# Mutations in a minibinder against a *Rachicladosporium* protein tyrosine phosphatase

The target is a protein tyrosine phosphatase from the fungus *Rachicladosporium*, or possibly one domain of it. The binder is a helical miniprotein of 64 residues.

Target sequence: MGWVDPIPRAPGLHLGGLWALYQPQLMAAANITHVLSVIDFSLYTLNGSEDFLKAQQYTHMIIHIEDDPNENLLQHFEAMTEFIDRGLREGTGVFVHCAMGKSRSAAAAVAYLVWKENVDRDVALAWVCEGRPVCGPNLGFMEQLDVWSRMLKVDVGPERREVYDTWEKGRFRGTAHEWEAREVKARL

Starting binder: MESEETIRAKEEKEEVMQKVGKNSSKEEIEAAIEELEELGHEASYENERIFVEAILRLIELLQQ

Backbone model:
């Protein structure tokens, strides 16, 4: 595991944490032209960071979201997967990151593979972990990846919107302990 | 009141941050960042931000 980890099942897709953005030789070696940041802090308010990042001239999409199972990342999966696919189709590298390259960025990569390769979330996560073993979306994001898979099994439009709306209106929200208890019950 | 897990995370972060400062070499600061990432990988999502904030401070230090 390094700082810019390629995902073998999606040639050109790379995952990592925050630190990789500040290692331009690694980013250039991976031919990164597109960056998807999934983070809860501002990159451009860090002293010196704005000028540094702008100089790299990435096509840069930022999704502001915490690594918290109560957060709604699902609402962004379509835009994120379209962004990733666009960068890869240009024949260049796409870097998807969050703070630690463990949860939010992993969820984005899994969402992309579920959509692109038509596999369930657990197969896609195993493929992501072949490239970056620490990856593991939080329990809420794992639930949302199942909803994403169900959305993808119906036509774009009202039916897909209904799958999303049904989940959104009834979604579980709770403490860390309540999420863990929910996961234990689901296994039984 | 903070959990024991949170107290330990703060102690682990401080142990790393005490190794570096504005007079540290680039390599020393980079090693501290890598150490903080490893700690963050094992932290609960609630405590992960302790290590993220430290990493951000070290990145700012490198860019002076």
């Amino acid at each position: 595991m390094g700082w810019v980890d390629p995902i073998p099942r999606a040639p050109g897709l790379h995952l990592g944490g925050l630190w990789a953005l500040y290692q331009p030789q690694l980013m250039a070696a991976a031919n990164i032209t597109h960056v998807l940041s999934v983070i809860d802090f501002s990159l451009y308010t860090l002293n010196g960071s704005e000028d540094f990042l702008k100089a790299q001239q990435y096509t840069h999409m930022i999704i502001h979201i915490e690594d918290d199972p109560n957060e709604n990342l699902l609402q962004h999966f379509e835009a994120m997967t379209e962004f990733i696919d666009r960068g890869l189709r240009e024949g260049t590298g796409v870097f998807v990151h969050c703070a630690m390259g463990k949860s939010r960025s992993a969820a984005a990569a899994v969402a992309y593979l579920v959509w692109k390769e038509n596999v369930d979330r657990d197969v896609a996560l195993a493929w992501v972990c072949e490239g970056r073993p620490v990856c593991g979306p939080n329990l809420g994001f794992m639930e949302q990846l199942d909803v994403w898979s169900r959305m993808l099994k119906v036509d774009v439009g009202p039916e897909r919107r209904e799958v999303y709306d049904t989940w959104e209106k009834g979604r579980f929200r709770g403490t860390a302990h309540e999420w863990e208890a929910r996961e234990v019950k689901a296994r039984l | 009141m903070e959990s024991e897990e949170t107290i330990r995370a703060k102690e682990e972060k401080e142990e790393v941050m005490q190794k570096v400062g504005k007079n540290s070499s680039k390599e020393e600061i980079e090693a501290a960042i890598e150490e903080l990432e490893e700690l963050g990988h094992e932290a609960s999502y609630e405590n992960e931000r302790i290590f993220v904030e430290a990493i951000l401070r070290l990145i700012e230090l490198l860019q002076q």

The target site combines nonpolar residues, including Trp3, Leu18, Trp19, Tyr22, Phe41, Leu46 and Met100, with the charged Asp67, Lys102 and Arg104. The binder meets it through its second and third helices and the loop between them.

Nothing here is measured in the laboratory: structures and outcomes alike are computed. Each mutant carries one mutation in the binder and is compared with the template, the best design so far.

## Leu56→Asp

Leu56, in the binder's third helix, rests against the target's Leu18, Phe41 and Leu46. With Asp installed, the mutant is predicted to be an inferior binder. Asp56 reaches only Leu46, which the binder's Glu60 no longer packs against. A short, charged side chain probably suits this nonpolar patch poorly.

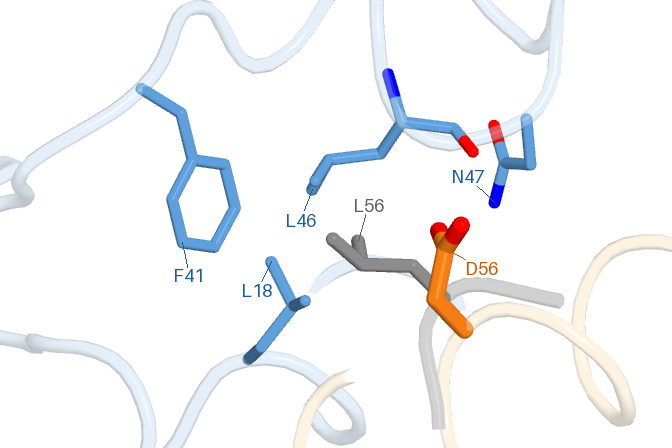
Leu56→Asp near the target's Leu18, Phe41, Leu46 and Asn47, with the old side chain gray, the new one orange and target residues blue. The close-ups each come from a single predicted structure, whose polar contacts are dashed; a bond that most other predictions lack is treated as absent in the text.

## Glu46→Asn

The binder's Glu46, early in the third helix, only grazes the target's Ala176. Under this mutation, the computed affinity scarcely moves. Asn46 is equally peripheral, suggesting that the charge here matters little.

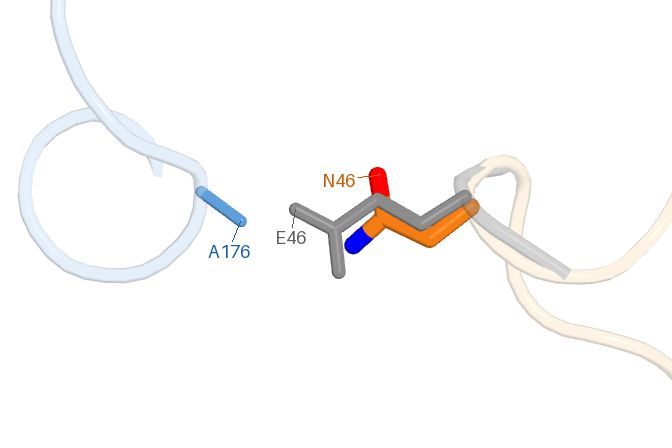
Glu46→Asn beside the target's Ala176.

## Val52→Pro

Val52, within the third helix, contacts the target's Phe41 and Ala99. Owing to the proline, the modelled complex weakens. Pro52 keeps Ala99 and trades Phe41 for Met100. The binder's Glu48 loses its salt bridge to the target's Lys102, while its Arg49 gains bridges to the target's Asp40 and Glu66. Proline lacks the amide hydrogen needed for helical hydrogen bonding and may distort this segment.

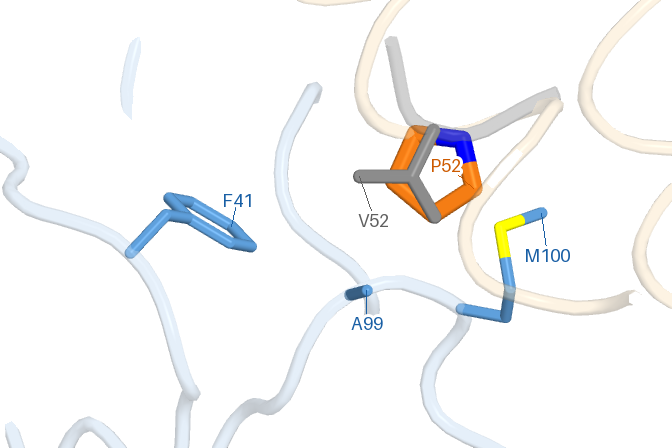
Val52→Pro with the target's Phe41, Ala99 and Met100.

## Gln63→Leu

Near the binder's C-terminus, Gln63 lies against the target's Tyr22 and hydrogen-bonds to the backbone of its Ser49. Carrying Leu, the binder is expected to bind more readily. Leu63 gives up the hydrogen bond but packs against Tyr22, Ser49 and Phe52, and nonpolar contact with the aromatic rings plausibly outweighs the loss. This mutant becomes the template.

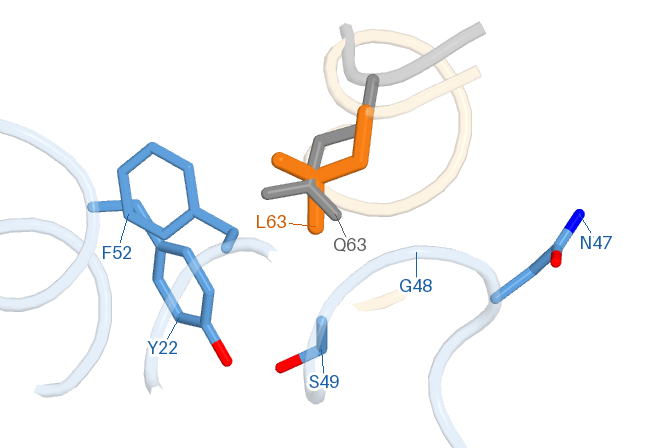
Gln63→Leu with the target's Tyr22, Asn47, Gly48, Ser49 and Phe52.

## Arg57→Ser

Arg57, in the third helix, makes no persistent contact with the target. With Ser installed, the mutant is predicted to be an equivalent binder. Ser57 makes none either, consistent with a position outside the interface, and the template is retained.

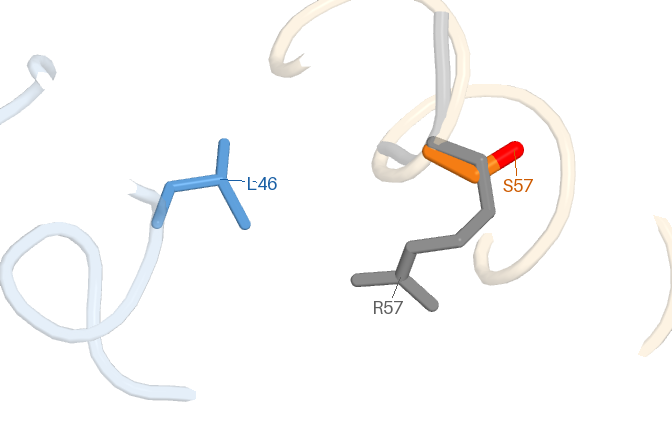
Arg57→Ser near the target's Leu46.

## Glu60→Ser

Further along that helix, Glu60 leans on the target's Leu46 and Asn47 and hydrogen-bonds to the Asn47 backbone. Under this mutation, the predicted affinity stays about level. The shorter Ser60 merely brushes both residues, so these contacts appear dispensable.

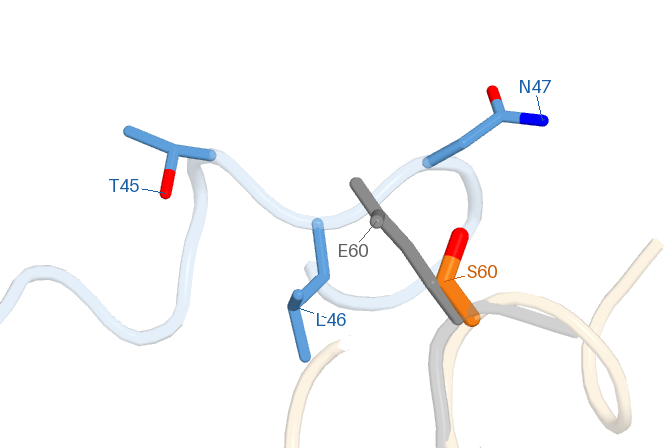
Glu60→Ser with the target's Thr45, Leu46 and Asn47.

## Gly40→Glu

Gly40, near the end of the second helix, hydrogen-bonds through its backbone to the target's Lys102. With the change to Glu, the modelled complex weakens. Glu40 touches the target's Met100 and forms a salt bridge with Lys102, but the backbone bond disappears. The binder's His41 also loses its packing and hydrogen bond with Met100, and its Tyr45 leaves the target's Pro69. The added side chain seems to disturb more than the salt bridge repays.

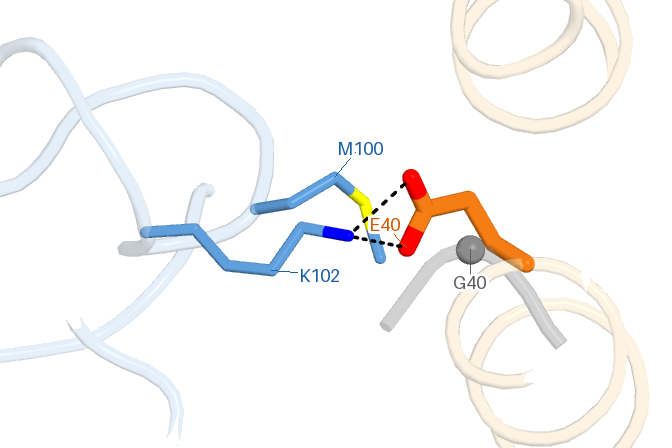
Gly40→Glu with the target's Met100 and Lys102.

## Gly40→Ile

Here the same glycine, with its backbone bond to the target's Lys102, gives way to a branched, nonpolar residue. The binder is expected to bind less readily. Ile40 contacts the target's Met100, but the Lys102 bond again disappears, as do the binder's His41 hydrogen bond and Ile55 contact with Met100. Since charged and nonpolar replacements both fare worse, the position probably needs glycine's small size or backbone freedom.

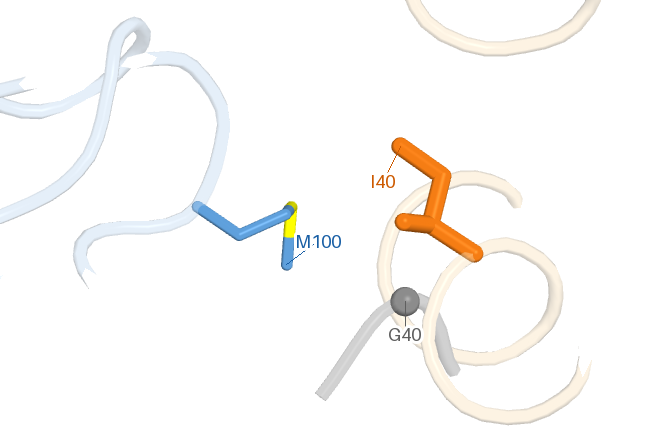
Gly40→Ile beside the target's Met100.

## Glu34→Met

Glu34, in the second helix, lies against the target's Trp3. With Met installed, the design is predicted to bind about as well as the template. Met34 keeps this contact, and the binder's Ile33 now reaches Trp3 too. Either long side chain apparently covers the ring adequately.

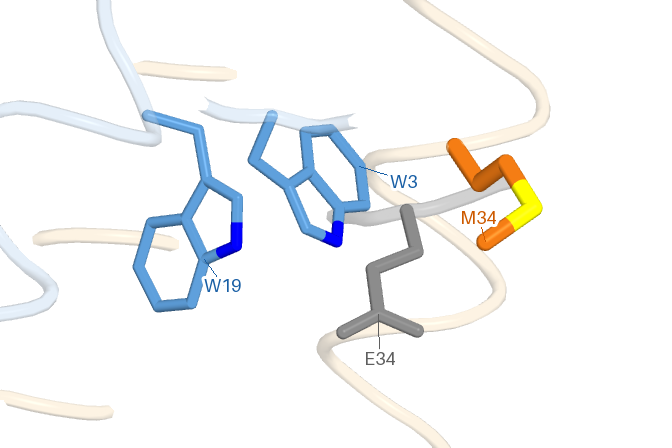
Glu34→Met with the target's Trp3 and Trp19.

## His41→Pro

The binder's His41 closes the second helix, touching the target's Met1, Met100, Lys102 and Val134 and hydrogen-bonding to the Met100 backbone. Under this mutation, the computed affinity changes little. Pro41 packs only against Met100 and takes over the backbone bond to Lys102 from Gly40. The binder's Val52 leaves the target's Ala99, while its Glu37 gains hydrogen bonds to the backbone of the target's Leu18 and Trp19. Gains may offset losses, and a helix end often accommodates proline.

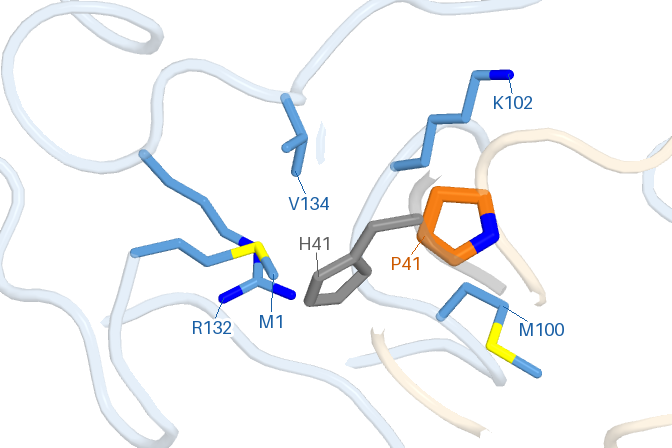
His41→Pro with the target's Met1, Met100, Lys102, Arg132 and Val134.

## His41→Ile

The template still has His41, set among the target's Met1, Met100, Lys102 and Val134. Owing to its replacement by Ile, the modelled complex strengthens. As with proline, the backbone bond to Lys102 passes from Gly40 to residue 41, and Val52 leaves the target's Ala99. Ile41, however, packs against Val134 as well as Met100. An aliphatic side chain spanning both probably suits them better than the polar imidazole does. The mutation is carried forward alongside Leu63.

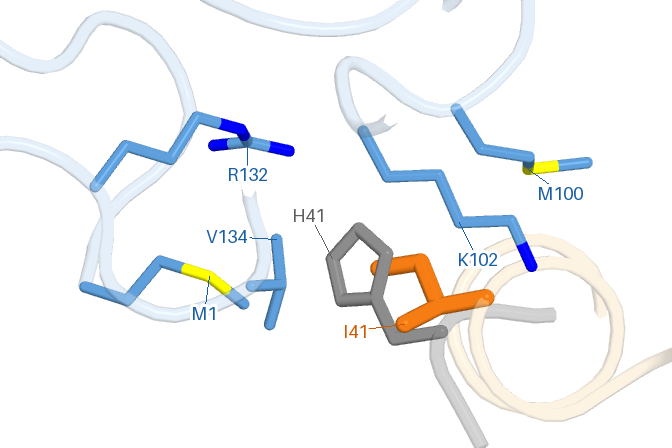
His41→Ile with the target's Met1, Met100, Lys102, Arg132 and Val134.

## Leu56→Val

Leu56 still sits against the target's Leu18, Phe41 and Leu46. Carrying Val, the binder is expected to bind much as before. Val56 loses Leu18 but keeps the other two. Neighboring contacts shift: the binder's Val52 trades the target's Phe41 for Ala99, and its Glu48 regains the salt bridge to Lys102. Set beside the aspartate mutant, this suggests that nonpolar character matters more than reach. The template keeps Leu56.

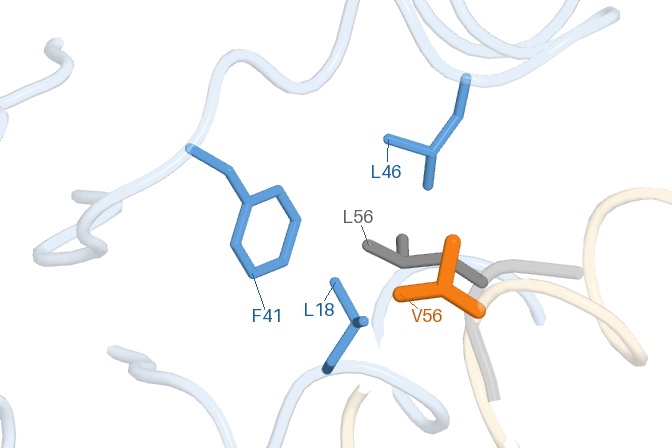
Leu56→Val with the target's Leu18, Phe41 and Leu46.

## Glu46→Leu

The binder's Glu46 remains in glancing contact with the target's Ala176. With Leu installed, the mutant is predicted to be an equivalent binder. The leucine does pack against Ala176, but so small a contact presumably adds little.

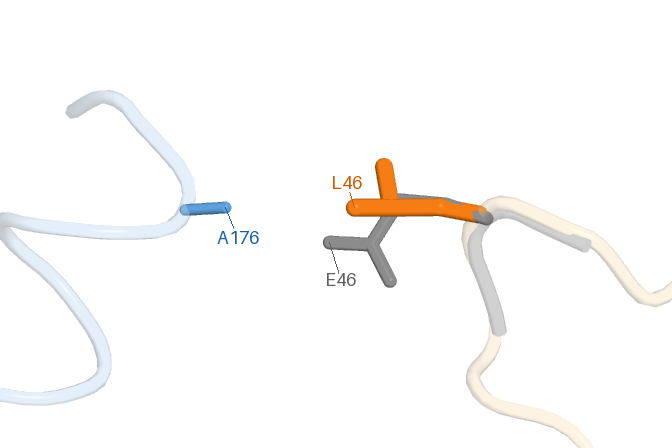
Glu46→Leu beside the target's Ala176.

## Glu38→Arg

Glu38, in the second helix, has no lasting contact with the target. Under this charge reversal, the predicted affinity holds roughly steady. Arg38 also finds no partner, which likely explains the indifference.

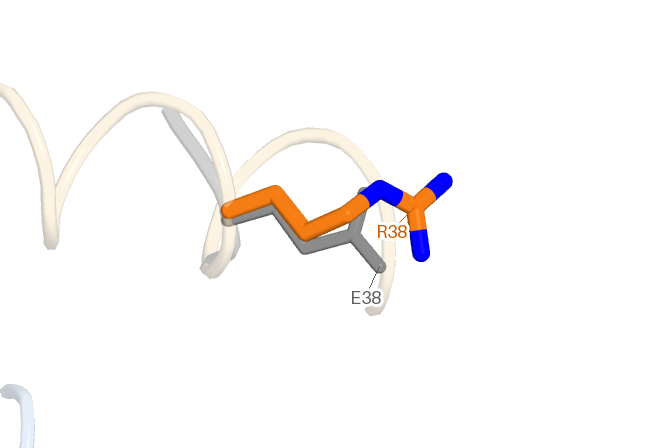
Glu38→Arg, with no target residue close enough to be drawn.

## Tyr45→Arg

Tyr45, at the start of the third helix, lies along the target's Asp67, Asp68 and Pro69. Owing to the arginine, the modelled complex strengthens. Arg45 contacts only Asp67 and hydrogen-bonds to its backbone, while the binder's Glu34 gains contact with the target's Trp19. No salt bridge appears at Arg45, but a positive charge plausibly suits this acidic loop, especially with the binder's Glu48 close to Asp67. This mutant becomes the template.

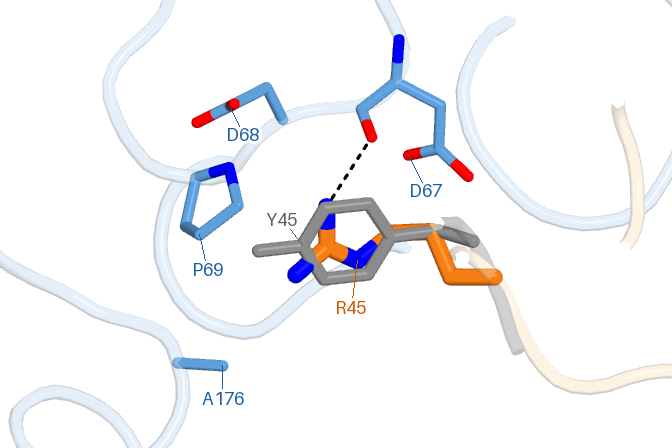
Tyr45→Arg with the target's Asp67, Asp68, Pro69 and Ala176.

## His41→Ile + Tyr45→Arg + Gln63→Leu

The best design combines these three mutations. It is predicted to bind far better than the starting design, and its interface is modelled with confidence.

Final binder: MESEETIRAKEEKEEVMQKVGKNSSKEEIEAAIEELEELGIEASRENERIFVEAILRLIELLLQ

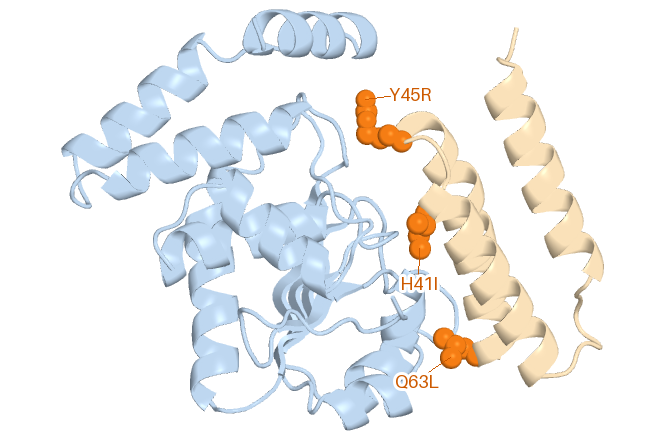
The final complex, with the target pale blue, the binder pale orange and side chains that differ from the start as orange spheres.

## What the target wants from a binder

The predictions favor nonpolar side chains along the binder's third helix: Val52 against the target's Phe41, Leu or Val at 56 against its Phe41 and Leu46, and Leu63 against its Tyr22 and Phe52. The binder's Ile33, Ile55, Ile59 and Leu62 extend this surface around the target's Leu18 and Trp19, although their roles are not tested by mutation.

Around the binder's connecting loop, the predictions favor Gly40, an aliphatic Ile41 reaching the target's Met100 and Val134, and Arg45 beside its acidic loop. Backbone hydrogen bonds to the target's Lys102 and a salt bridge from the binder's Glu48 to the target's Arg104 complete this region.

Binder positions 34, 38, 46, 57 and 60 tolerate the replacements tried, with no clear predicted gain. The changes to avoid are a charged residue such as Asp at 56, proline within the helix at 52, and a bulky side chain at 40, even one that offers a salt bridge.